The target is the damage-inducible protein DinB from Planctomycetota, and the sequence used here may be a single domain of it.

Target sequence: MMDPLRIYDYLAAARRRVLDAVRTLTPEEYLRPFPFGLTTVGATVTHMMLSEWYYIERVEGREVPPYERWPIQYENPPSLTVIEPIWREQEVRVRSVLAAQTDAVGADGSRGWDRRIAYESFPDDTRGRRRFLLCATAGDYVIQLALHEVHHRSQAMSMLRQLGQPVQDIDYNDLMFERRELS

The site is built from helices and loops. The helices supply Leu50, Trp53, Glu57, Thr81, Val82, Pro85, Ile86, Glu89 and Arg93, while the loops supply Arg62, Glu63, Val64, Pro65, Arg69, Pro71, Ile72, Asn76 and Pro78. It is a mixed surface, with prolines and other nonpolar side chains alongside arginines and glutamates.

The starting design is a minibinder of 90 residues: GEKYPPKLSKEIIRIVLPYFGKDPEKAIEKLKELFKSKGISEEFAEELIKKIRKALKETDDKEELEAKVQVVIIMLFFKELRDGNFLKSQ

Predicted structure:
Amino acid sequence: MMDPLRIYDYLAAARRRVLDAVRTLTPEEYLRPFPFGLTTVGATVTHMMLSEWYYIERVEGREVPPYERWPIQYENPPSLTVIEPIWREQEVRVRSVLAAQTDAVGADGSRGWDRRIAYESFPDDTRGRRRFLLCATAGDYVIQLALHEVHHRSQAMSMLRQLGQPVQDIDYNDLMFERRELS
Amino acid sequence: GEKYPPKLSKEIIRIVLPYFGKDPEKAIEKLKELFKSKGISEEFAEELIKKIRKALKETDDKEELEAKVQVVIIMLFFKELRDGNFLKSQ
């Protein structure tokens, strides 16, 4: 069985390696446009933090306002010195929320990581402003959070490499496997 | 239009910056007046004041102060969303 707290420990450790490289950038490099992904390192790391917040709000069953009313939009990214302390406080909250899910019971009797979560999506133009009910498990939200962060982290790492700040050795096996030296 | 967290951050900076490195308690007095006029709850205003007072003591750099004020305000906004206060007042 997958352990969501161990998965999050990995994500946080890899994130620190990426943010260490981001910290070496000048303000111009932080906002330098690239023709892929979310365009800048700043927008990319901001989006990663916001998406984690969003998925955790959904796991907790909270209503979330439309994106334009969020405290931050990734299109206007704060500096890293603003993002880091906010994200560190968020990490504490994320771990607390994940730890609580093992014993959670949904209104329909579904349990733990199989607990079902449903919410009405915000209408958007790409789907003709139709209304949808999005249904997933608490476990699906952990999968989405992890895959989403790895996806955007890779885009940020591509930008960082082009800026002369490559990030290496952050795969799950690099950081989480036990290595025992033979001999 | 300009969103509430950036607008409040700018107002706070405008108030505290003249006293930065000179008279931080005067800045706090002015901030208390601002928060009362904005209808910020007494509980959250006290938390804001504690954090801003700490930022004024810990830094002697204007840019670092501005970043710390932004952090304080953004965290307050996330807390208001989590508590449902912002959504209920709309």

It meets the target mainly through its fourth helix, using Gln70, Val71, Ile74, Met75, Phe77, Phe78, Leu81 and Arg82, with further contacts from its Pro5 and Leu87. Every structure here is computed rather than measured, and each change in binding reflects how a predictive model rates that variant's interface. Each mutant is made from, and compared with, the best design so far, which we call the baseline.

We begin with F78L, for which computed binding goes down. The binder's Phe78 sits in helix 4 and lies against Trp53 and Pro71 of the target. Leucine reaches the same partners, and the binder's Arg82 now comes near the like charge of the target's Arg62. An aromatic ring offers tryptophan and proline a broad, flat face, and a smaller, branched side chain probably covers them less well.

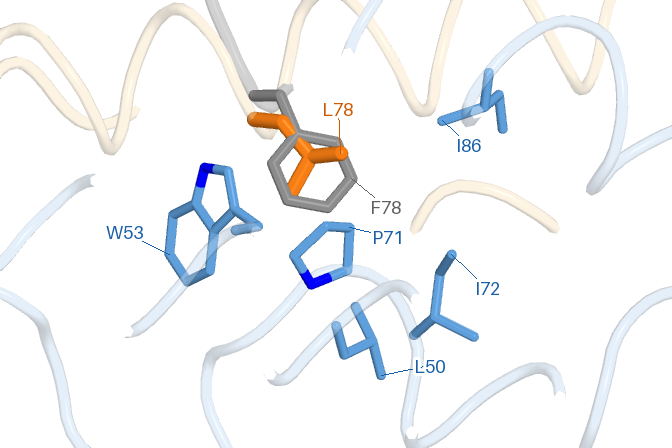
The F78L edit, with the old side chain in gray, the new one in orange and target residues in blue, including Trp53 and Pro71. Each close-up shows one of several predicted models, with close polar atoms joined by dashes; only those that persist from model to model count as bonds in the text.

With M75A, computed binding stays about level. Met75, also in helix 4, stretches across the target's Pro85, Ile86 and Glu89. Alanine only grazes Glu89, while the binder's Phe78 picks up a contact with the target's Ile72. Either the methionine contributes little, or that new contact and alanine's strong preference for helices make up for it. The baseline keeps Met75.

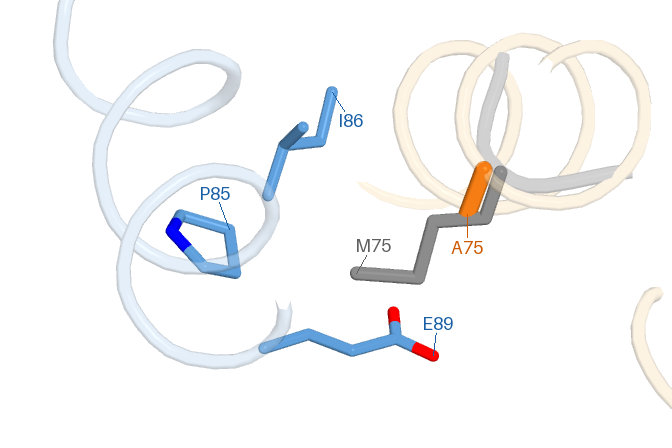
The M75A edit beside the target's Pro85, Ile86 and Glu89.

F78H sends computed binding down sharply. Where phenylalanine rests on the target's Trp53 and Pro71, histidine yields no reliable placement of the binder, so there are no new contacts to read. Histidine is aromatic, but it is smaller and its ring nitrogens need hydrogen-bond partners. A plausible inference is that this spot requires a nonpolar surface as well as a flat one.

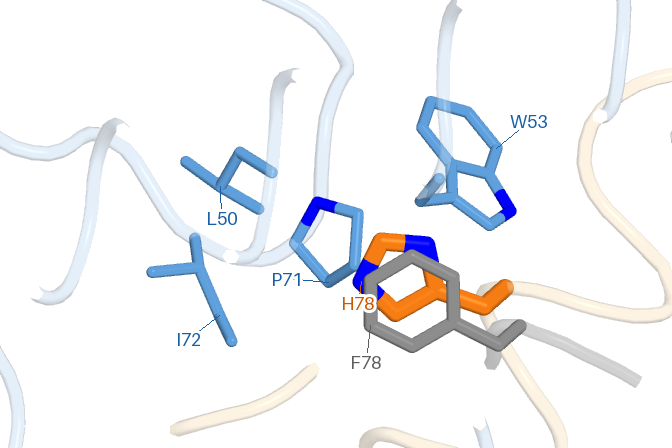
The F78H edit, shown with the target's Leu50, Trp53, Pro71 and Ile72.

Next comes I74Y, and computed binding goes down a long way. The binder's Ile74, a turn of helix before Phe78, nestles against the target's Ile72 and Ile86. Tyrosine keeps these and adds Pro71 and Val82. Elsewhere, the binder's Phe78 gains the target's Leu50 and Ile72, and its Arg82 gains Glu57. More contact need not mean a better fit: the changes farther along the helix suggest that the bulky, hydroxyl-tipped ring alters how the binder sits.

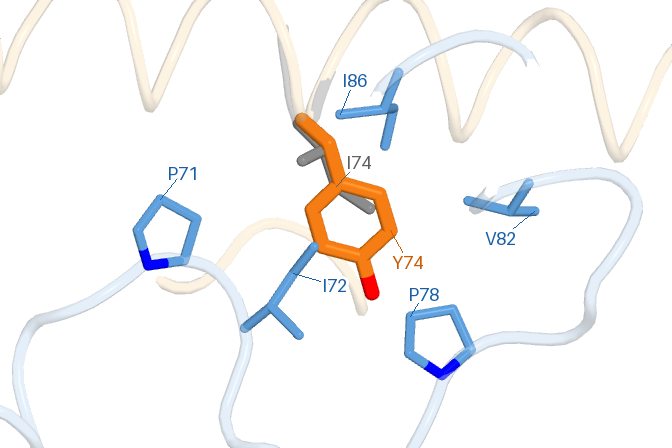
The I74Y edit among the target's Pro71, Ile72, Val82 and Ile86.

I74E also takes computed binding far down. The model can no longer settle on a bound arrangement, so we reason from the old contacts alone. A carboxylate between the target's Ile72 and Ile86 would give up water and get no compensating charge from either. Together with the tyrosine result, this suggests that position 74 suits a hydrocarbon side chain of moderate size.

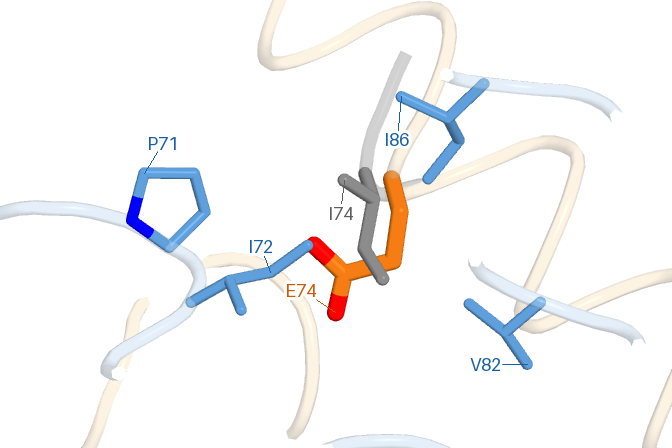
The I74E edit, with the target's Pro71, Ile72, Val82 and Ile86.

For R82Y, computed binding goes down steeply. The binder's Arg82, toward the end of helix 4, lies against the target's Arg62 and Arg93, with its positive charge close to that of Arg93. Tyrosine removes this apparent repulsion, touches both arginines and forms a hydrogen bond with Arg62 that involves the backbone. The only contact lost is between the binder's Met75 and the target's Pro85. These changes do not account for so large a drop.

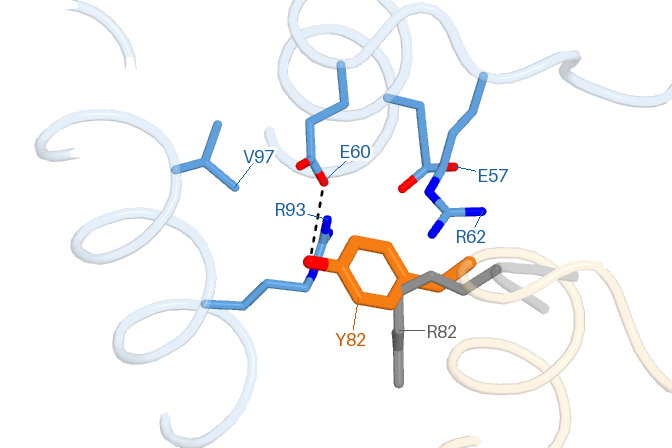
The R82Y edit near the target's Glu57, Arg62 and Arg93.

F78Y moves computed binding down. Tyrosine meets the target's Trp53 and Pro71 just as phenylalanine does, though the binder's Met75 slips off the target's Pro85. The added hydroxyl finds no hydrogen bond to the target and may be awkward to bury. Across the variants at position 78, phenylalanine seems to be favored because it is both broad and entirely nonpolar.

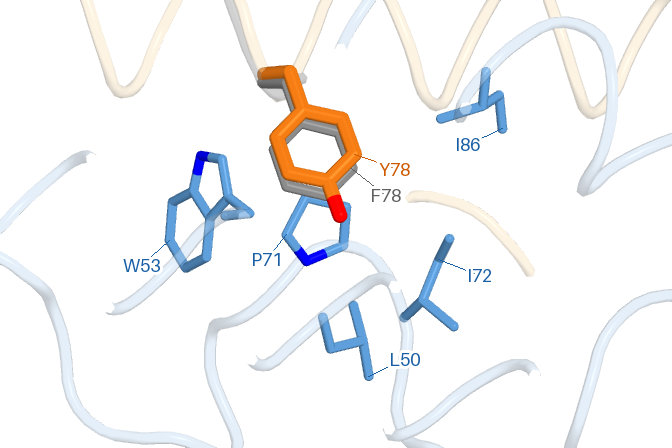
The F78Y edit, drawn with the target's Leu50, Trp53, Pro71, Ile72 and Ile86.

Computed binding goes down with M75I. Isoleucine keeps methionine's contacts with the target's Ile86 and Glu89 but misses Pro85. Nearby, the binder's Val71 gains the target's Ile86, its Phe78 gains Leu50, and its Arg82 approaches the positive charge of Arg62. Losing Pro85 is unlikely to be the cause, since alanine loses it at no apparent cost. More likely, a side chain that branches right beside the backbone fits poorly here and nudges the helix.

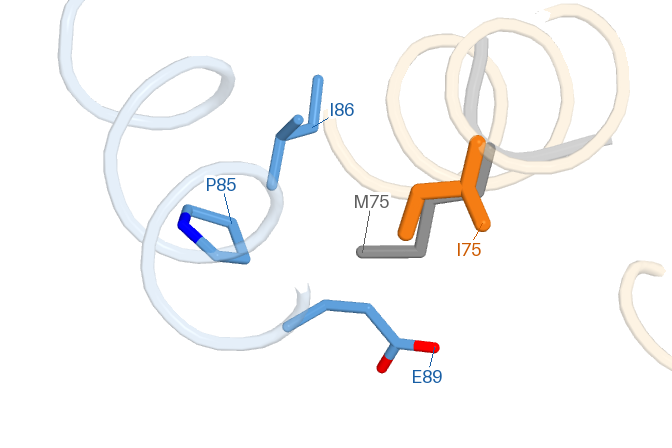
The M75I edit opposite the target's Pro85, Ile86 and Glu89.

With L81I, computed binding goes up. The binder's Leu81, in helix 4, contacts the target's Trp53, Pro65 and Pro71, and isoleucine keeps all of them. Phe86, in the binder's following loop, now reaches the target's Pro65, while Met75 lets go of Pro85. The two side chains have the same size and differ in where they branch, so the gain probably comes from shape, perhaps by letting Phe86 settle in. This mutant becomes the baseline, and Ile81 is carried forward.

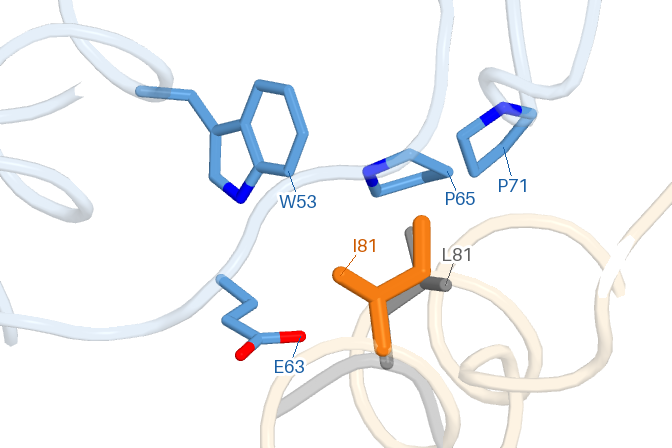
The L81I edit among the target's Trp53, Glu63, Pro65 and Pro71.

I81Y brings computed binding down by a wide margin. Tyrosine still touches the target's Pro65 and Pro71 and hydrogen-bonds to the backbone of Arg69, but it loses isoleucine's contact with Trp53. The binder's Arg82 gains a hydrogen bond with the target's Arg62 through the backbone, and its Phe86 leaves Pro65. The ring appears too large for this niche, and the new hydrogen bonds evidently do not repay the lost nonpolar contacts.

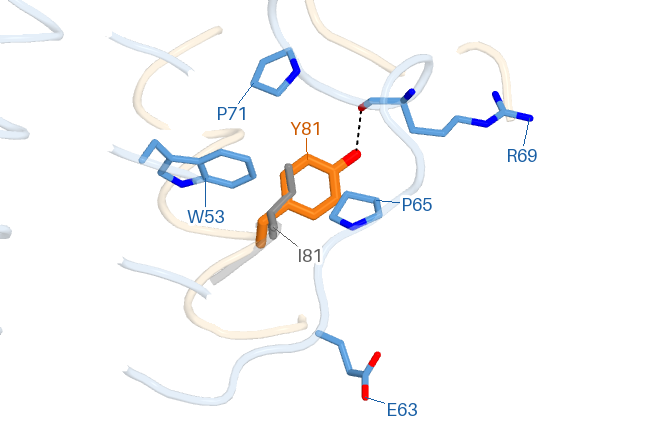
The I81Y edit, with the target's Trp53, Pro65, Arg69 and Pro71.

E2R leaves computed binding essentially unchanged. Glu2, in the loop at the binder's N-terminus, has no lasting contact with the target, whereas arginine reaches the backbone of the target's Glu68 and makes a hydrogen bond. Such a bond from a presumably mobile, exposed end may be worth little, because water can satisfy the same groups. The edit is not kept.

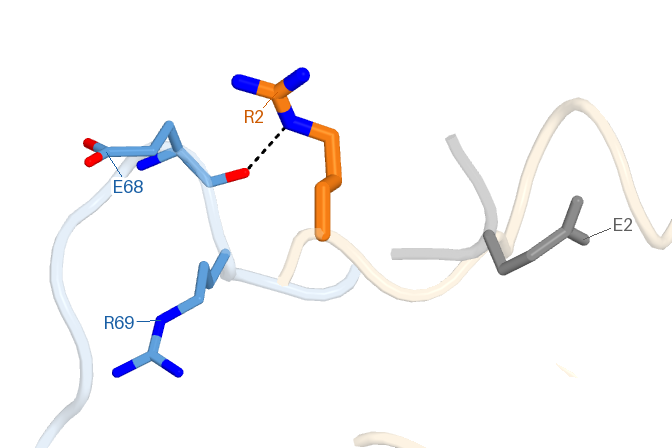
The E2R edit near the target's Glu68 and Arg69, with the old binder laid onto the new pose.

Q90M makes no real difference to computed binding either. This is the binder's C-terminal residue, and neither glutamine nor methionine holds a contact with the target. A more hydrophobic side chain has little to offer without a surface to lie against, and the baseline retains Gln90.

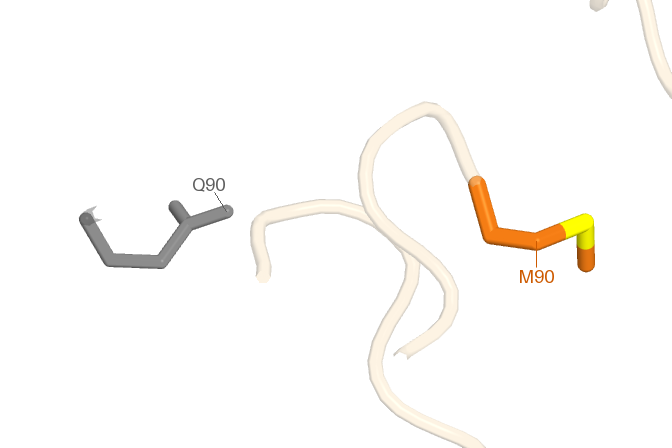
The Q90M edit, with the old binder laid onto the new pose and no target residue close enough to draw.

After L87V, computed binding is much as before. In the current baseline, Leu87 of the binder's C-terminal loop only brushes the target's Glu63, and valine brushes Arg69 instead. Exchanging one faint contact for another seems to matter little, so Leu87 stays.

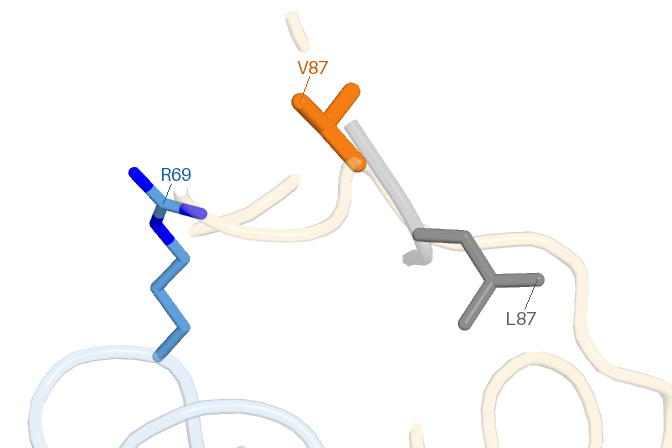
The L87V edit beside the target's Arg69, with the old binder laid onto the new pose.

Computed binding holds roughly steady with V71E. The binder's Val71, in helix 4, touches the target's Val82 and Pro85, and glutamate keeps only Pro85. Compare position 74, where the same charged residue is very costly. Position 71 probably lies at the rim of the interface, where a carboxylate can point into water. The edit is not carried forward.

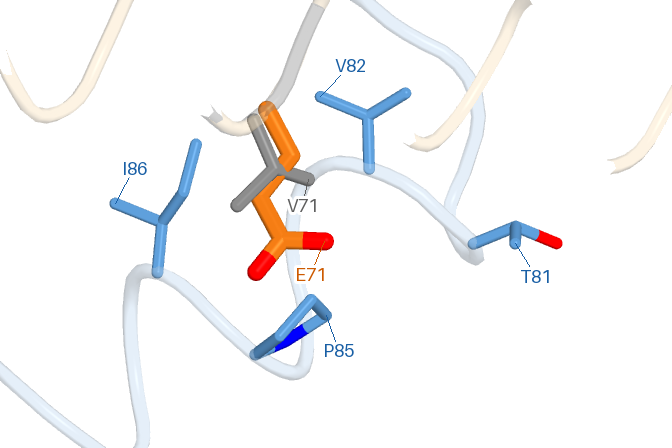
The V71E edit, shown with the target's Thr81, Val82, Pro85 and Ile86.

R82L drives computed binding down heavily. Leucine keeps the contact with the target's Arg62, leaves Arg93 and turns toward Trp53 and Glu57. The binder's Phe78 gains the target's Ile72, and its Phe86 loses Pro65. Tyrosine and leucine both remove the like-charge pairing with Arg93, and both fare much worse. A long, flexible, charged side chain may suit this polar edge, with Glu57 nearby, but no salt bridge appears and the reason remains uncertain.

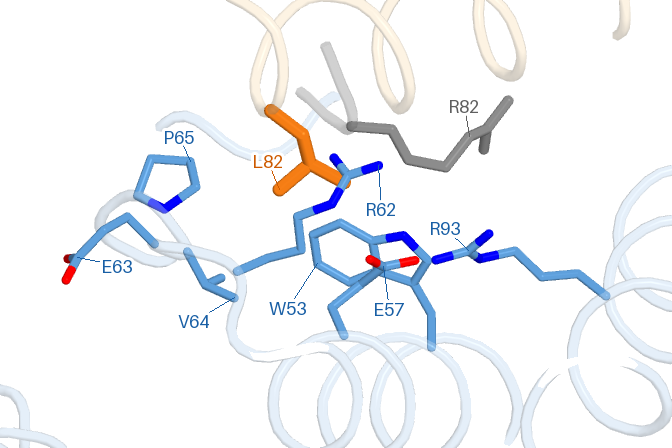
The R82L edit among the target's Trp53, Glu57, Arg62 and Arg93.

For F77M, computed binding goes up. The binder's Phe77, in helix 4, leans on the target's Pro71, and methionine does the same. The contacts therefore do not explain the gain, though a slimmer, flexible side chain may adapt better to a proline that the binder's Phe78 and Ile81 also touch. Met77 is kept.

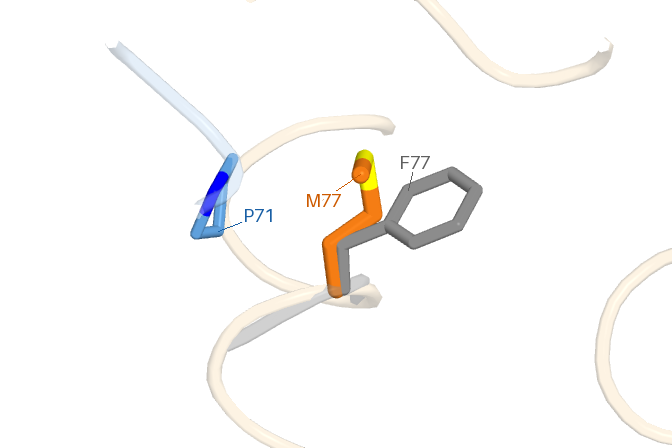
The F77M edit against the target's Pro71.

The best design overall carries L81I and F77M. Its predicted binding is far better than that of the starting design, and its interface is modelled with confidence.

Final sequence: GEKYPPKLSKEIIRIVLPYFGKDPEKAIEKLKELFKSKGISEEFAEELIKKIRKALKETDDKEELEAKVQVVIIMLMFKEIRDGNFLKSQ

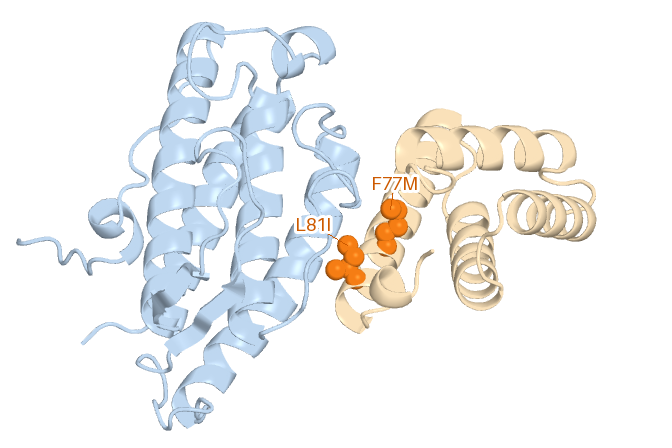
The whole final complex, with the target in pale blue, the binder in pale orange and the side chains that differ from the start as orange spheres.

For this target, the predictions favor a binder helix with a closely fitted nonpolar face. They favor isoleucine at position 74, against the target's Ile72 and Ile86, and phenylalanine at 78, against Trp53 and Pro71. Isoleucine does best of the residues tried at 81, among Trp53, Pro65 and Pro71, and flexible methionine beats phenylalanine at 77. Arginine is preferred at 82 despite its neighbors, the target's Arg62 and Arg93. In the final model, the binder's Phe86 also covers the target's Glu63, Val64 and Pro65, although no edit tests its contribution.

There is more freedom at binder positions 2, 71, 87 and 90, where the edits tried change little, and position 75 accepts methionine or alanine. The predictions argue against charged or polar groups at 74 and 78, the smaller leucine at 78, a bulky tyrosine at 74 or 81, isoleucine at 75, and trading Arg82 for tyrosine or leucine. The edits they reward keep the same nonpolar partners on the target and change the shape of the side chain that meets them.